Side-chain changes in a minibinder against a TNT domain-containing protein

The target was a TNT domain-containing protein from Pseudomonadota, with the sequence: MEGKVQEDLGIWPPNNGAYGPVEKVTLKPDDFVDRYGTPKGTFISPEGVLFEERALPSSSLNAPYNVYEILKPIEDVSKAKALPWFGQPGQGTQYKLSKPVQWYLDNGYLKEVTR

The starting minibinder, 69 residues long, had the sequence: MSMEEIERKLKELEKLMEELEKKFPDSKFAKDILKYAREFVREARKSRKLLWQDFFEMKEVLKEAIKEN

Here is the predicted structure of the unmutated complex.
């Protein structure tokens, strides 16, 4: 109930959804990440993090889902656990990029993977 | 989301885009962000669709760029 109200009112979690410490990391080539959402957004996770662990609004299940392969090191990435929000348990690893996913696709840092 | 609400949110982004461009007119990072933000706004108006997850994420990119760059 609380999570549906948060989604209906557009109440986004504080601190970009980070729960606990935020670490700046570099993502490595040959790793895979995924995202529920269009490439216009900035949040990705290691491939396979469960939807409910990402603490996204339930409407994000209807958003595109894509897997990306990392082709070049991606610097300045904020790594954190997802804050429980939208009625979801959260605590899965999230990466926040400093640019939209589409930028990384256009510049050869990521490529979409067909599963 | 209603068309009225979508337009209100897109105008909020455009205000941030103007602020970013004014503050850092010669920054490649800012120019790159502005390119994708303009396309975001254009596509949302054309499609009459705005995923508010994407809106929030774009808003935060613009706000951080204004603060840092």
């Amino acid at each position: 109930m609380e999570g549906k109200v948060q989604e209906d009112l557009g109440i986004w979690p504080p601190n970009n959804g980070a729960y606990g410490p935020v670490e700046k990391v570099t993502l490595k080539p040959d790793d895979f990440v995924d995202r529920y959402g269009t490439p216009k957004g900035t949040f990705i996770s290691p491939e396979g993090v469960l939807f409910e662990e990402r603490a996204l609004p339930s409407s994000s299940l209807n958003a595109p889902y894509n897997v990306y392969e990392i082709l070049k090191p991606i610097e300045d990435v904020s790594k954190a656990k997802a804050l429980p929000w939208f009625g979801q348990p959260g605590q899965g690893t999230q990466y926040k990029l400093s640019k939209p996913v589409q930028w990384y696709l256009d510049n050869g840092y990521l490529k979409e993977v067909t599963r | 989301m209603s068309m009225e609400e979508i337009e209100r949110k897109l105008k909020e982004l455009e205000k941030l885009m103007e602020e970013l461009e004014k503050k850092f007119p010669d920054s490649k990072f800012a120019k790159d962000i502005l390119k994708y933000a303009r396309e975001f706004v254009r596509e949302a108006r054309k499609s009459r669709k705005l995923l508010w997850q994407d809106f929030f994420e774009m808003k935060e990119v613009l706000k951080e760029a204004i603060k840092e760059n």

All structures and effects described here were predicted by computation, and none was checked by experiment.

The first candidate carried E43W, in the binder's second helix, and was predicted to impair binding. Glu43 had only grazed target Lys40, yet with tryptophan in its place the binder could not be positioned reliably. A carboxylate near a lysine can offer electrostatic attraction without close packing, so the loss of charge, the bulk of the indole, or both may have been responsible. The starting design remained the current lead.

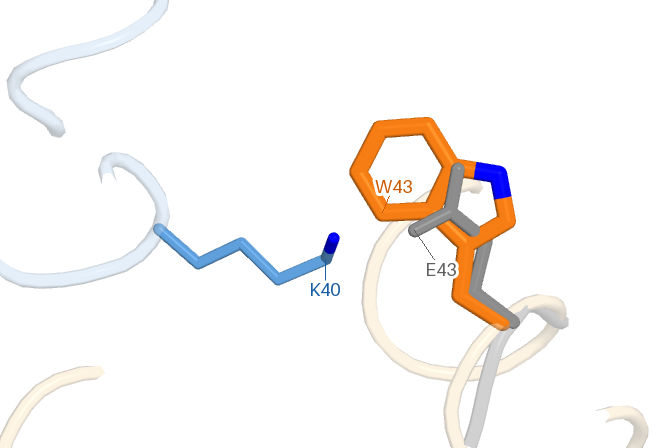
E43W is overlaid on the earlier pose beside target Lys40, with the old side chain in gray, the new one in orange and the target in blue. Throughout, dashed lines are the polar contacts of just the one model drawn; only those that persist from model to model count as bonds in the text.

One turn back along that helix, F40Y left predicted binding essentially unchanged. Phe40 lay against target Lys40, and tyrosine did the same. Either ring can cover the aliphatic stretch of a lysine, and the added hydroxyl apparently found no useful partner. The mutation was not kept.

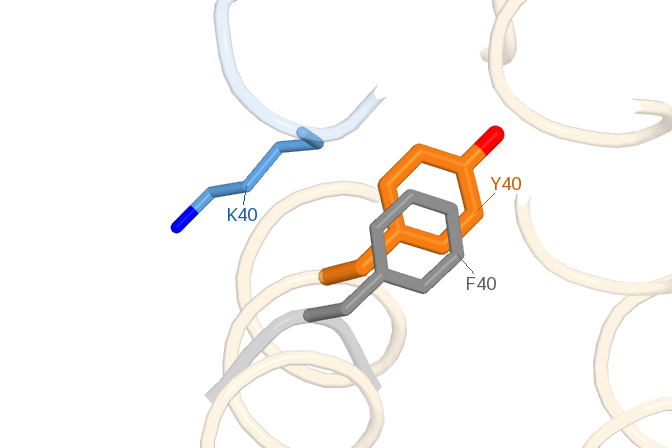
F40Y is shown with target Lys40.

In the third helix, F56Q made no appreciable difference to the modelled interface. Glutamine rested on target Trp12 as phenylalanine had, while binder Trp52 gained contact with target Pro57 and binder Glu57 with target Trp12. An aromatic ring therefore seemed dispensable at position 56, although the current lead retained Phe56.

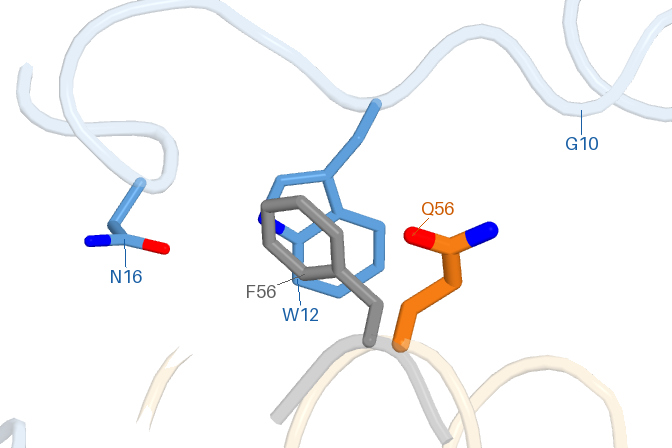
F56Q is shown with target Gly10, Trp12 and Asn16.

The mutation V61L, further along the third helix, was predicted to improve binding. Val61 had packed against target Thr42; leucine preserved that contact and also reached target Pro100. Its extra carbon probably let it span the two residues and bury more nonpolar surface, and leucine also generally suits a helix better than the β-branched valine. This candidate became the current lead.

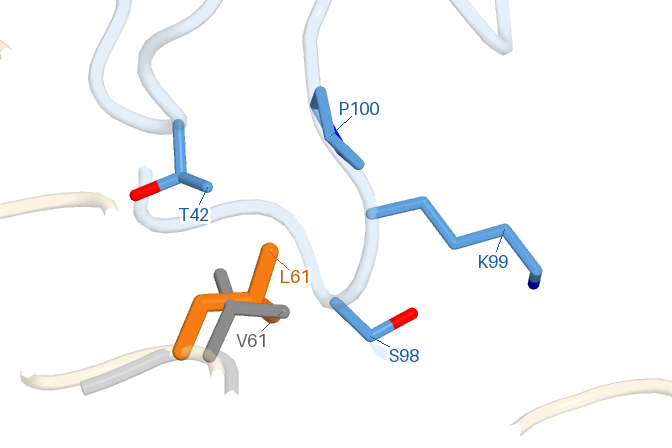
V61L appears among target Thr42, Ser98, Lys99 and Pro100.

When D32F in the second helix was combined with F56V in the third, predicted binding was much weaker. Binder Asp32 had packed against and hydrogen-bonded to target Trp103, and binder Phe56 had lain on target Trp12, but the double mutant had no dependable placement. Phenylalanine cannot reproduce the aspartate's hydrogen bond, and valine may be too short to cover Trp12. The two effects could not be separated, and both mutations were discarded.

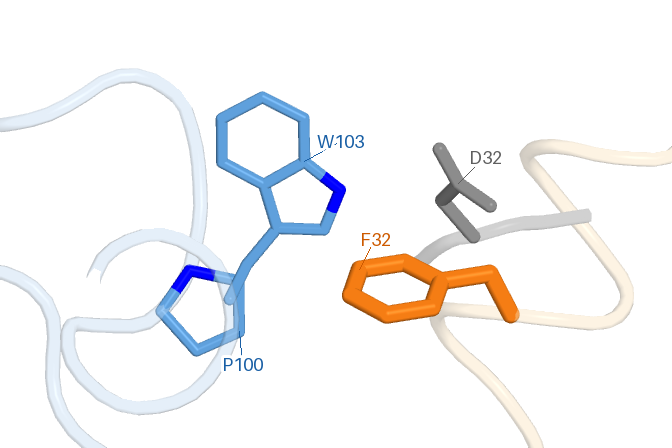
D32F is shown with target Pro100 and Trp103.

With E57N, the modelled interface deteriorated severely. From the third helix, Glu57 had formed a salt bridge with target Arg35, packed against target Gly41 and Phe43, and hydrogen-bonded to the target backbone at Thr42 and Phe43. The asparagine variant gave no well-defined complex. Being neutral and one carbon shorter, asparagine presumably could not serve both the arginine and the backbone. Glu57 was retained.

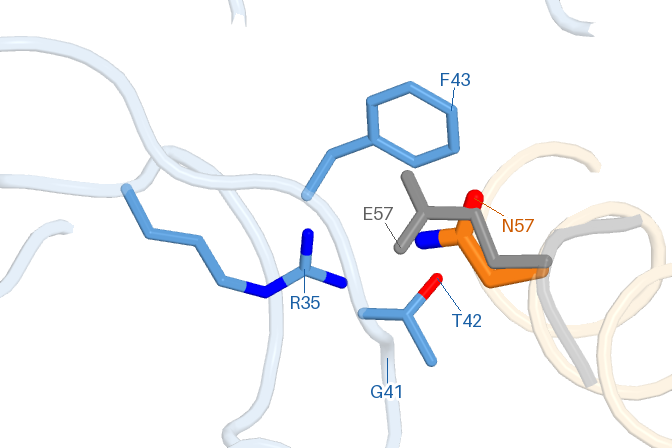
E57N is overlaid on the earlier pose with target Arg35, Gly41, Thr42 and Phe43.

The pair Q53N and E57D, both in the third helix, was predicted to impair binding greatly. Binder Gln53 had hydrogen-bonded to Ser60 and the Tyr36 backbone of the target and touched its Leu56, while Glu57 held the network around target Arg35. After mutation, the binder's position was uncertain. Each change preserved the functional group but removed a methylene, which suggested that reach mattered at one or both sites. The current lead stayed as it was.

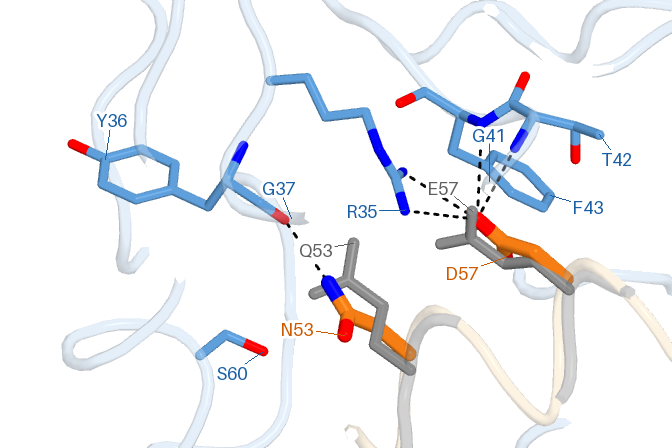
Q53N and E57D are shown with target residues including Arg35, Tyr36, Thr42, Phe43 and Ser60.

Predicted binding was much stronger with L51Y, in the loop preceding the third helix. Leu51 had touched only target Ala63, whereas tyrosine lay across target Thr38, Ala63 and Pro64. Aromatic rings pack well against proline, and the broad, flat side chain probably covered this patch more fully. Elsewhere, binder Tyr36 gained packing and binder Glu39 a salt bridge with target Lys40, while binder Gln53 exchanged contact with target Leu56 for target Gly37, so a wider adjustment may have contributed. The candidate, carrying Tyr51 and Leu61, became the current lead.

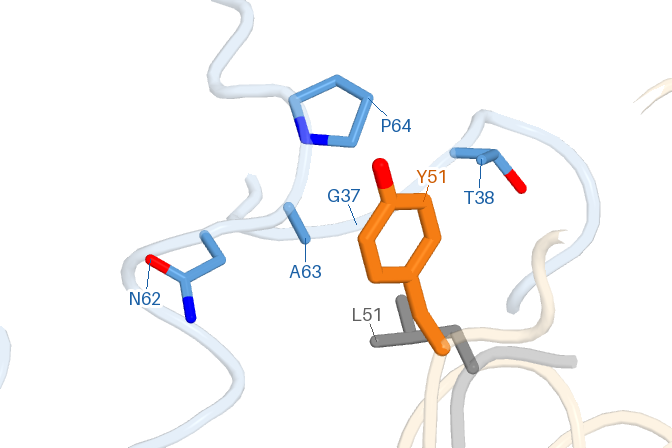
L51Y appears among target Gly37, Thr38, Asn62, Ala63 and Pro64.

Near the start of the third helix, D54Q caused the modelled interface to deteriorate sharply. In the current lead, Asp54 formed a salt bridge with target Arg35, packed against target Gly37 and Thr38, and hydrogen-bonded to both the backbone and side chain of that threonine. No credible binding arrangement emerged with glutamine. It removed the charge and lengthened the side chain, either of which could have upset this close polar fit, and it was rejected.

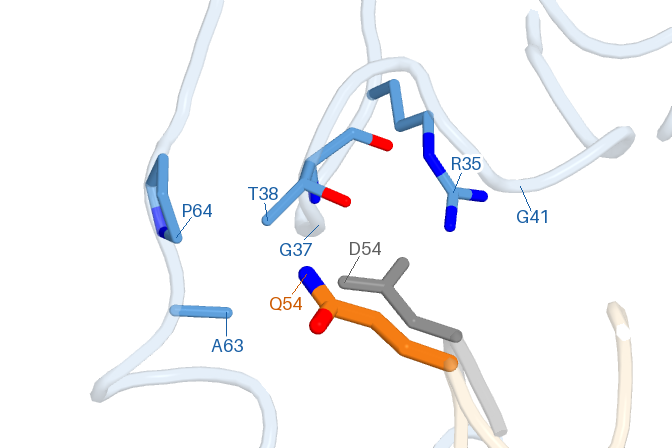
D54Q is overlaid on the earlier pose near target Arg35, Gly37 and Thr38.

At the same position, D54W made predicted binding far weaker. The binder again could not be placed with confidence, and Asp54 was kept. An indole cannot replace the salt bridge to target Arg35 and was probably too large for the space beside target Gly37 and Thr38. Together, the two substitutions pointed to a need for a small, acidic side chain.

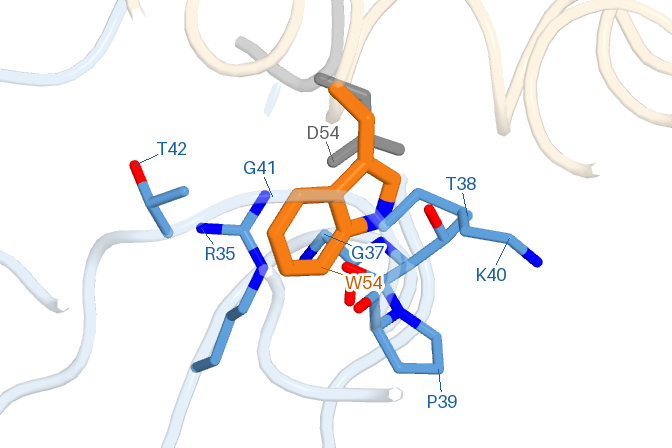
D54W is overlaid on the earlier pose near target Arg35, Gly37, Thr38 and Lys40.

The mutation F56Q, now made alongside Tyr51 and Leu61, was predicted to have little effect on binding. Glutamine maintained the contact with target Trp12, and binder Glu57 again gained one with that tryptophan. The methylenes and planar amide of glutamine seemed an adequate substitute for the ring, but the candidate was not adopted.

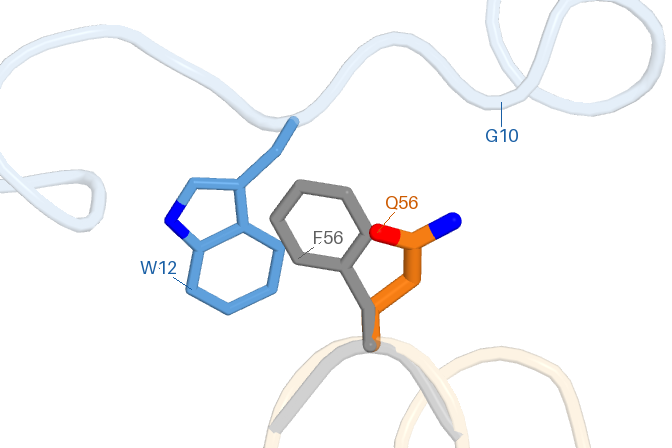
F56Q is shown with target Gly10 and Trp12.

With F56L, predicted binding was weaker. Leucine kept the packing against target Trp12 and added target Gly10, and binder Glu57 also reached Trp12. Binder Gln53, meanwhile, gained packing with target Leu56 but lost it with target Gly37 and Ser60. The branched side chain may have disturbed the seating of the helix, although these mixed changes gave no clear explanation. The current lead was unchanged.

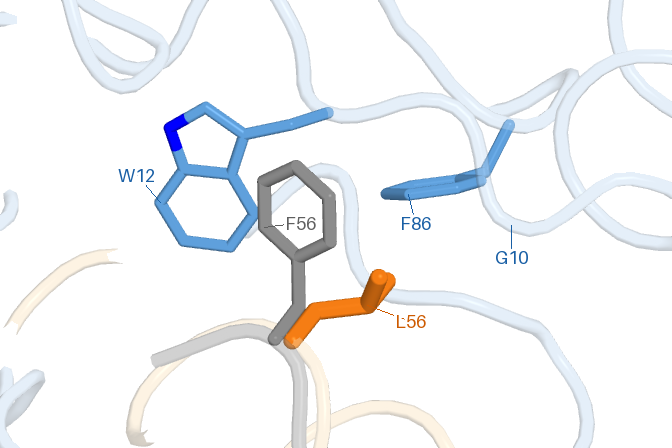
F56L is shown with target Gly10, Trp12 and Phe86.

Combining W52L with F56Q improved the modelled interface. At the start of the third helix, Trp52 had contacted target Gly10, Trp12, Pro57 and Phe86, whereas leucine touched only target Glu7; binder Gln56 stayed against Trp12. Because F56Q alone had been neutral in the same background, the gain probably arose from W52L, either by itself or in concert with the glutamine. The contacts did not explain why the smaller residue was favored. Both mutations entered the current lead.

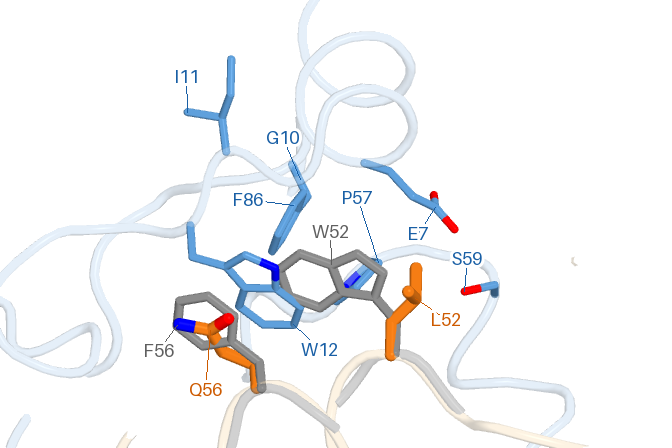
W52L and F56Q are shown with target residues including Glu7, Gly10, Trp12, Pro57 and Phe86.

Toward the far end of the third helix, E64D left predicted binding about the same. Glu64 had formed a hydrogen bond with target Asn16 and a salt bridge with target Lys96. The shorter aspartate kept only the salt bridge, implying that the hydrogen bond contributed little. The mutation was not carried forward.

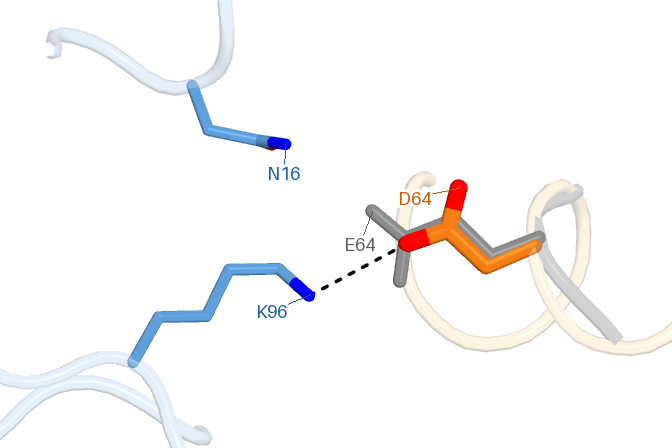
E64D is shown with target Asn16 and Lys96.

A candidate bearing F29T and Q56D was predicted to impair binding. In the second helix, Phe29 had rested on target Lys99, but threonine made no persistent contact with the target. Binder Asp56 still lay against target Trp12, which binder Leu52 now also touched, while binder Tyr36 and Met58 both lost their packing against target Lys40. Reduced contact with the lysines, or the cost of desolvating a carboxylate beside an indole, might account for the result. Neither mutation could be singled out, and neither was kept.

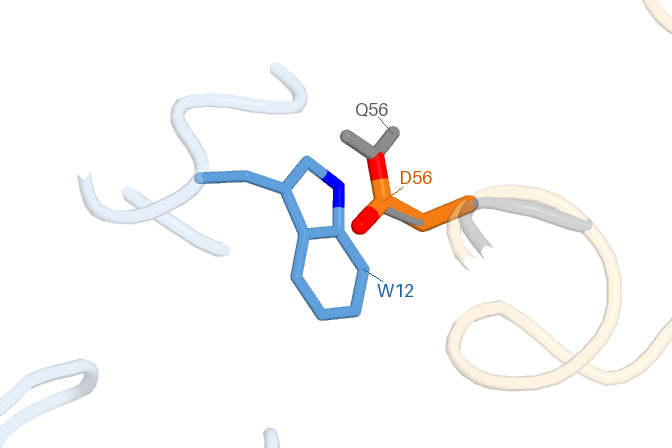
Q56D is shown with target Trp12.

The modelled interface neither improved nor deteriorated appreciably with E64Q. Glutamine lost both the hydrogen bond to target Asn16 and the salt bridge to target Lys96, and formed no lasting contact in their place. Polar pairs at the edge of an interface compete with water and often yield little net benefit, which would fit both substitutions at this position. The current lead kept Glu64.

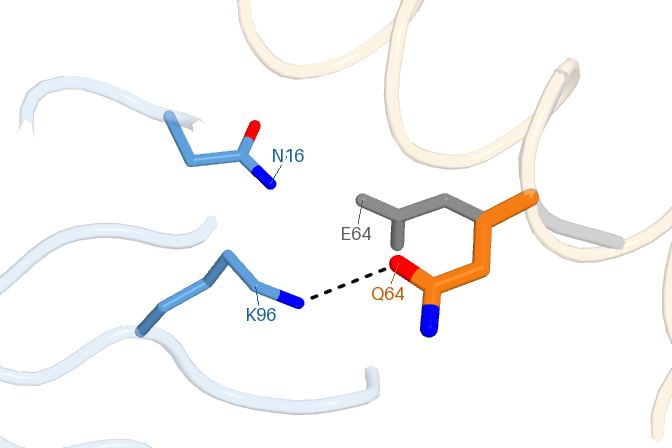
E64Q is shown with target Asn16 and Lys96.

With F29D, predicted binding was comparable to that of the current lead, which was retained. Phenylalanine had packed against target Lys99, and aspartate formed a salt bridge with it instead. Lysine offers both a nonpolar stem and a charged tip, so one interaction plausibly compensated for the other. Since aspartate preserved a contact that threonine had lost, this result did not settle which mutation had harmed the F29T and Q56D candidate.

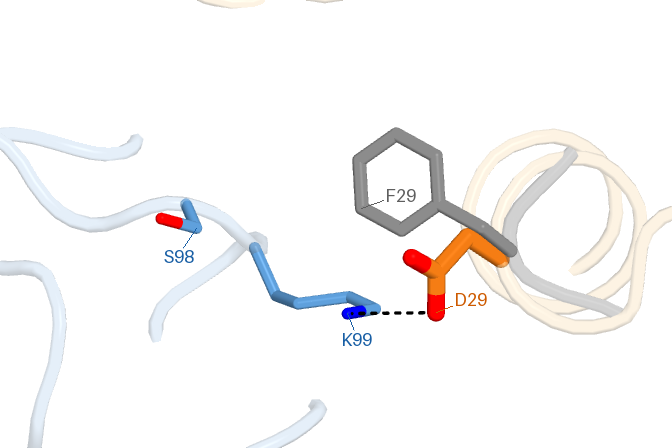
F29D is shown with target Ser98 and Lys99.

The best design overall thus carried L51Y, W52L, F56Q and V61L. Its interface was modelled with confidence, and its predicted binding was much stronger than that of the starting design.

Its sequence was: MSMEEIERKLKELEKLMEELEKKFPDSKFAKDILKYAREFVREARKSRKLYLQDFQEMKELLKEAIKEN

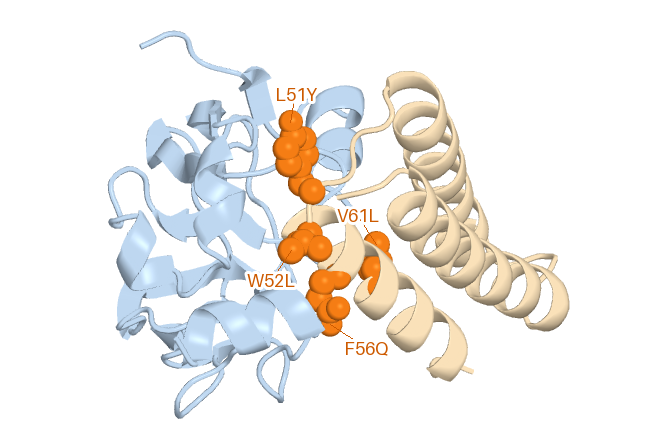
The whole final complex is shown with the target in pale blue, the binder in pale orange and the side chains changed by L51Y, W52L, F56Q and V61L as orange spheres.

Taken together, the predictions favored a binder anchored by polar residues on its third helix. Asp54 and Glu57 shared target Arg35 and hydrogen-bonded to the neighboring target backbone, apparently calling for a short carboxylate at position 54 and a longer one at 57. Binder Gln53 added hydrogen bonds to target Tyr36 and Ser60, although it was never varied alone. On either side of this core, the predictions favored extended packing, with tyrosine at binder position 51 over target Thr38, Ala63 and Pro64, and leucine at 61 between target Thr42 and Pro100. Leucine was preferred to tryptophan at binder position 52 when glutamine at 56 faced target Trp12.

The second helix supported this core by placing aromatic and acidic residues (Tyr36, Glu39, Phe40 and Glu43) around target Lys40, and Asp32 against target Trp103. The binder tolerated phenylalanine or aspartate at 29, phenylalanine or tyrosine at 40, phenylalanine or glutamine at 56, and glutamate, aspartate or glutamine at 64. The predictions argued most strongly against neutral replacements for Asp54 or Glu57, shortening Gln53 and Glu57 together, and pairing D32F with F56V; they also disfavored tryptophan at 43, leucine at 56, and F29T combined with Q56D.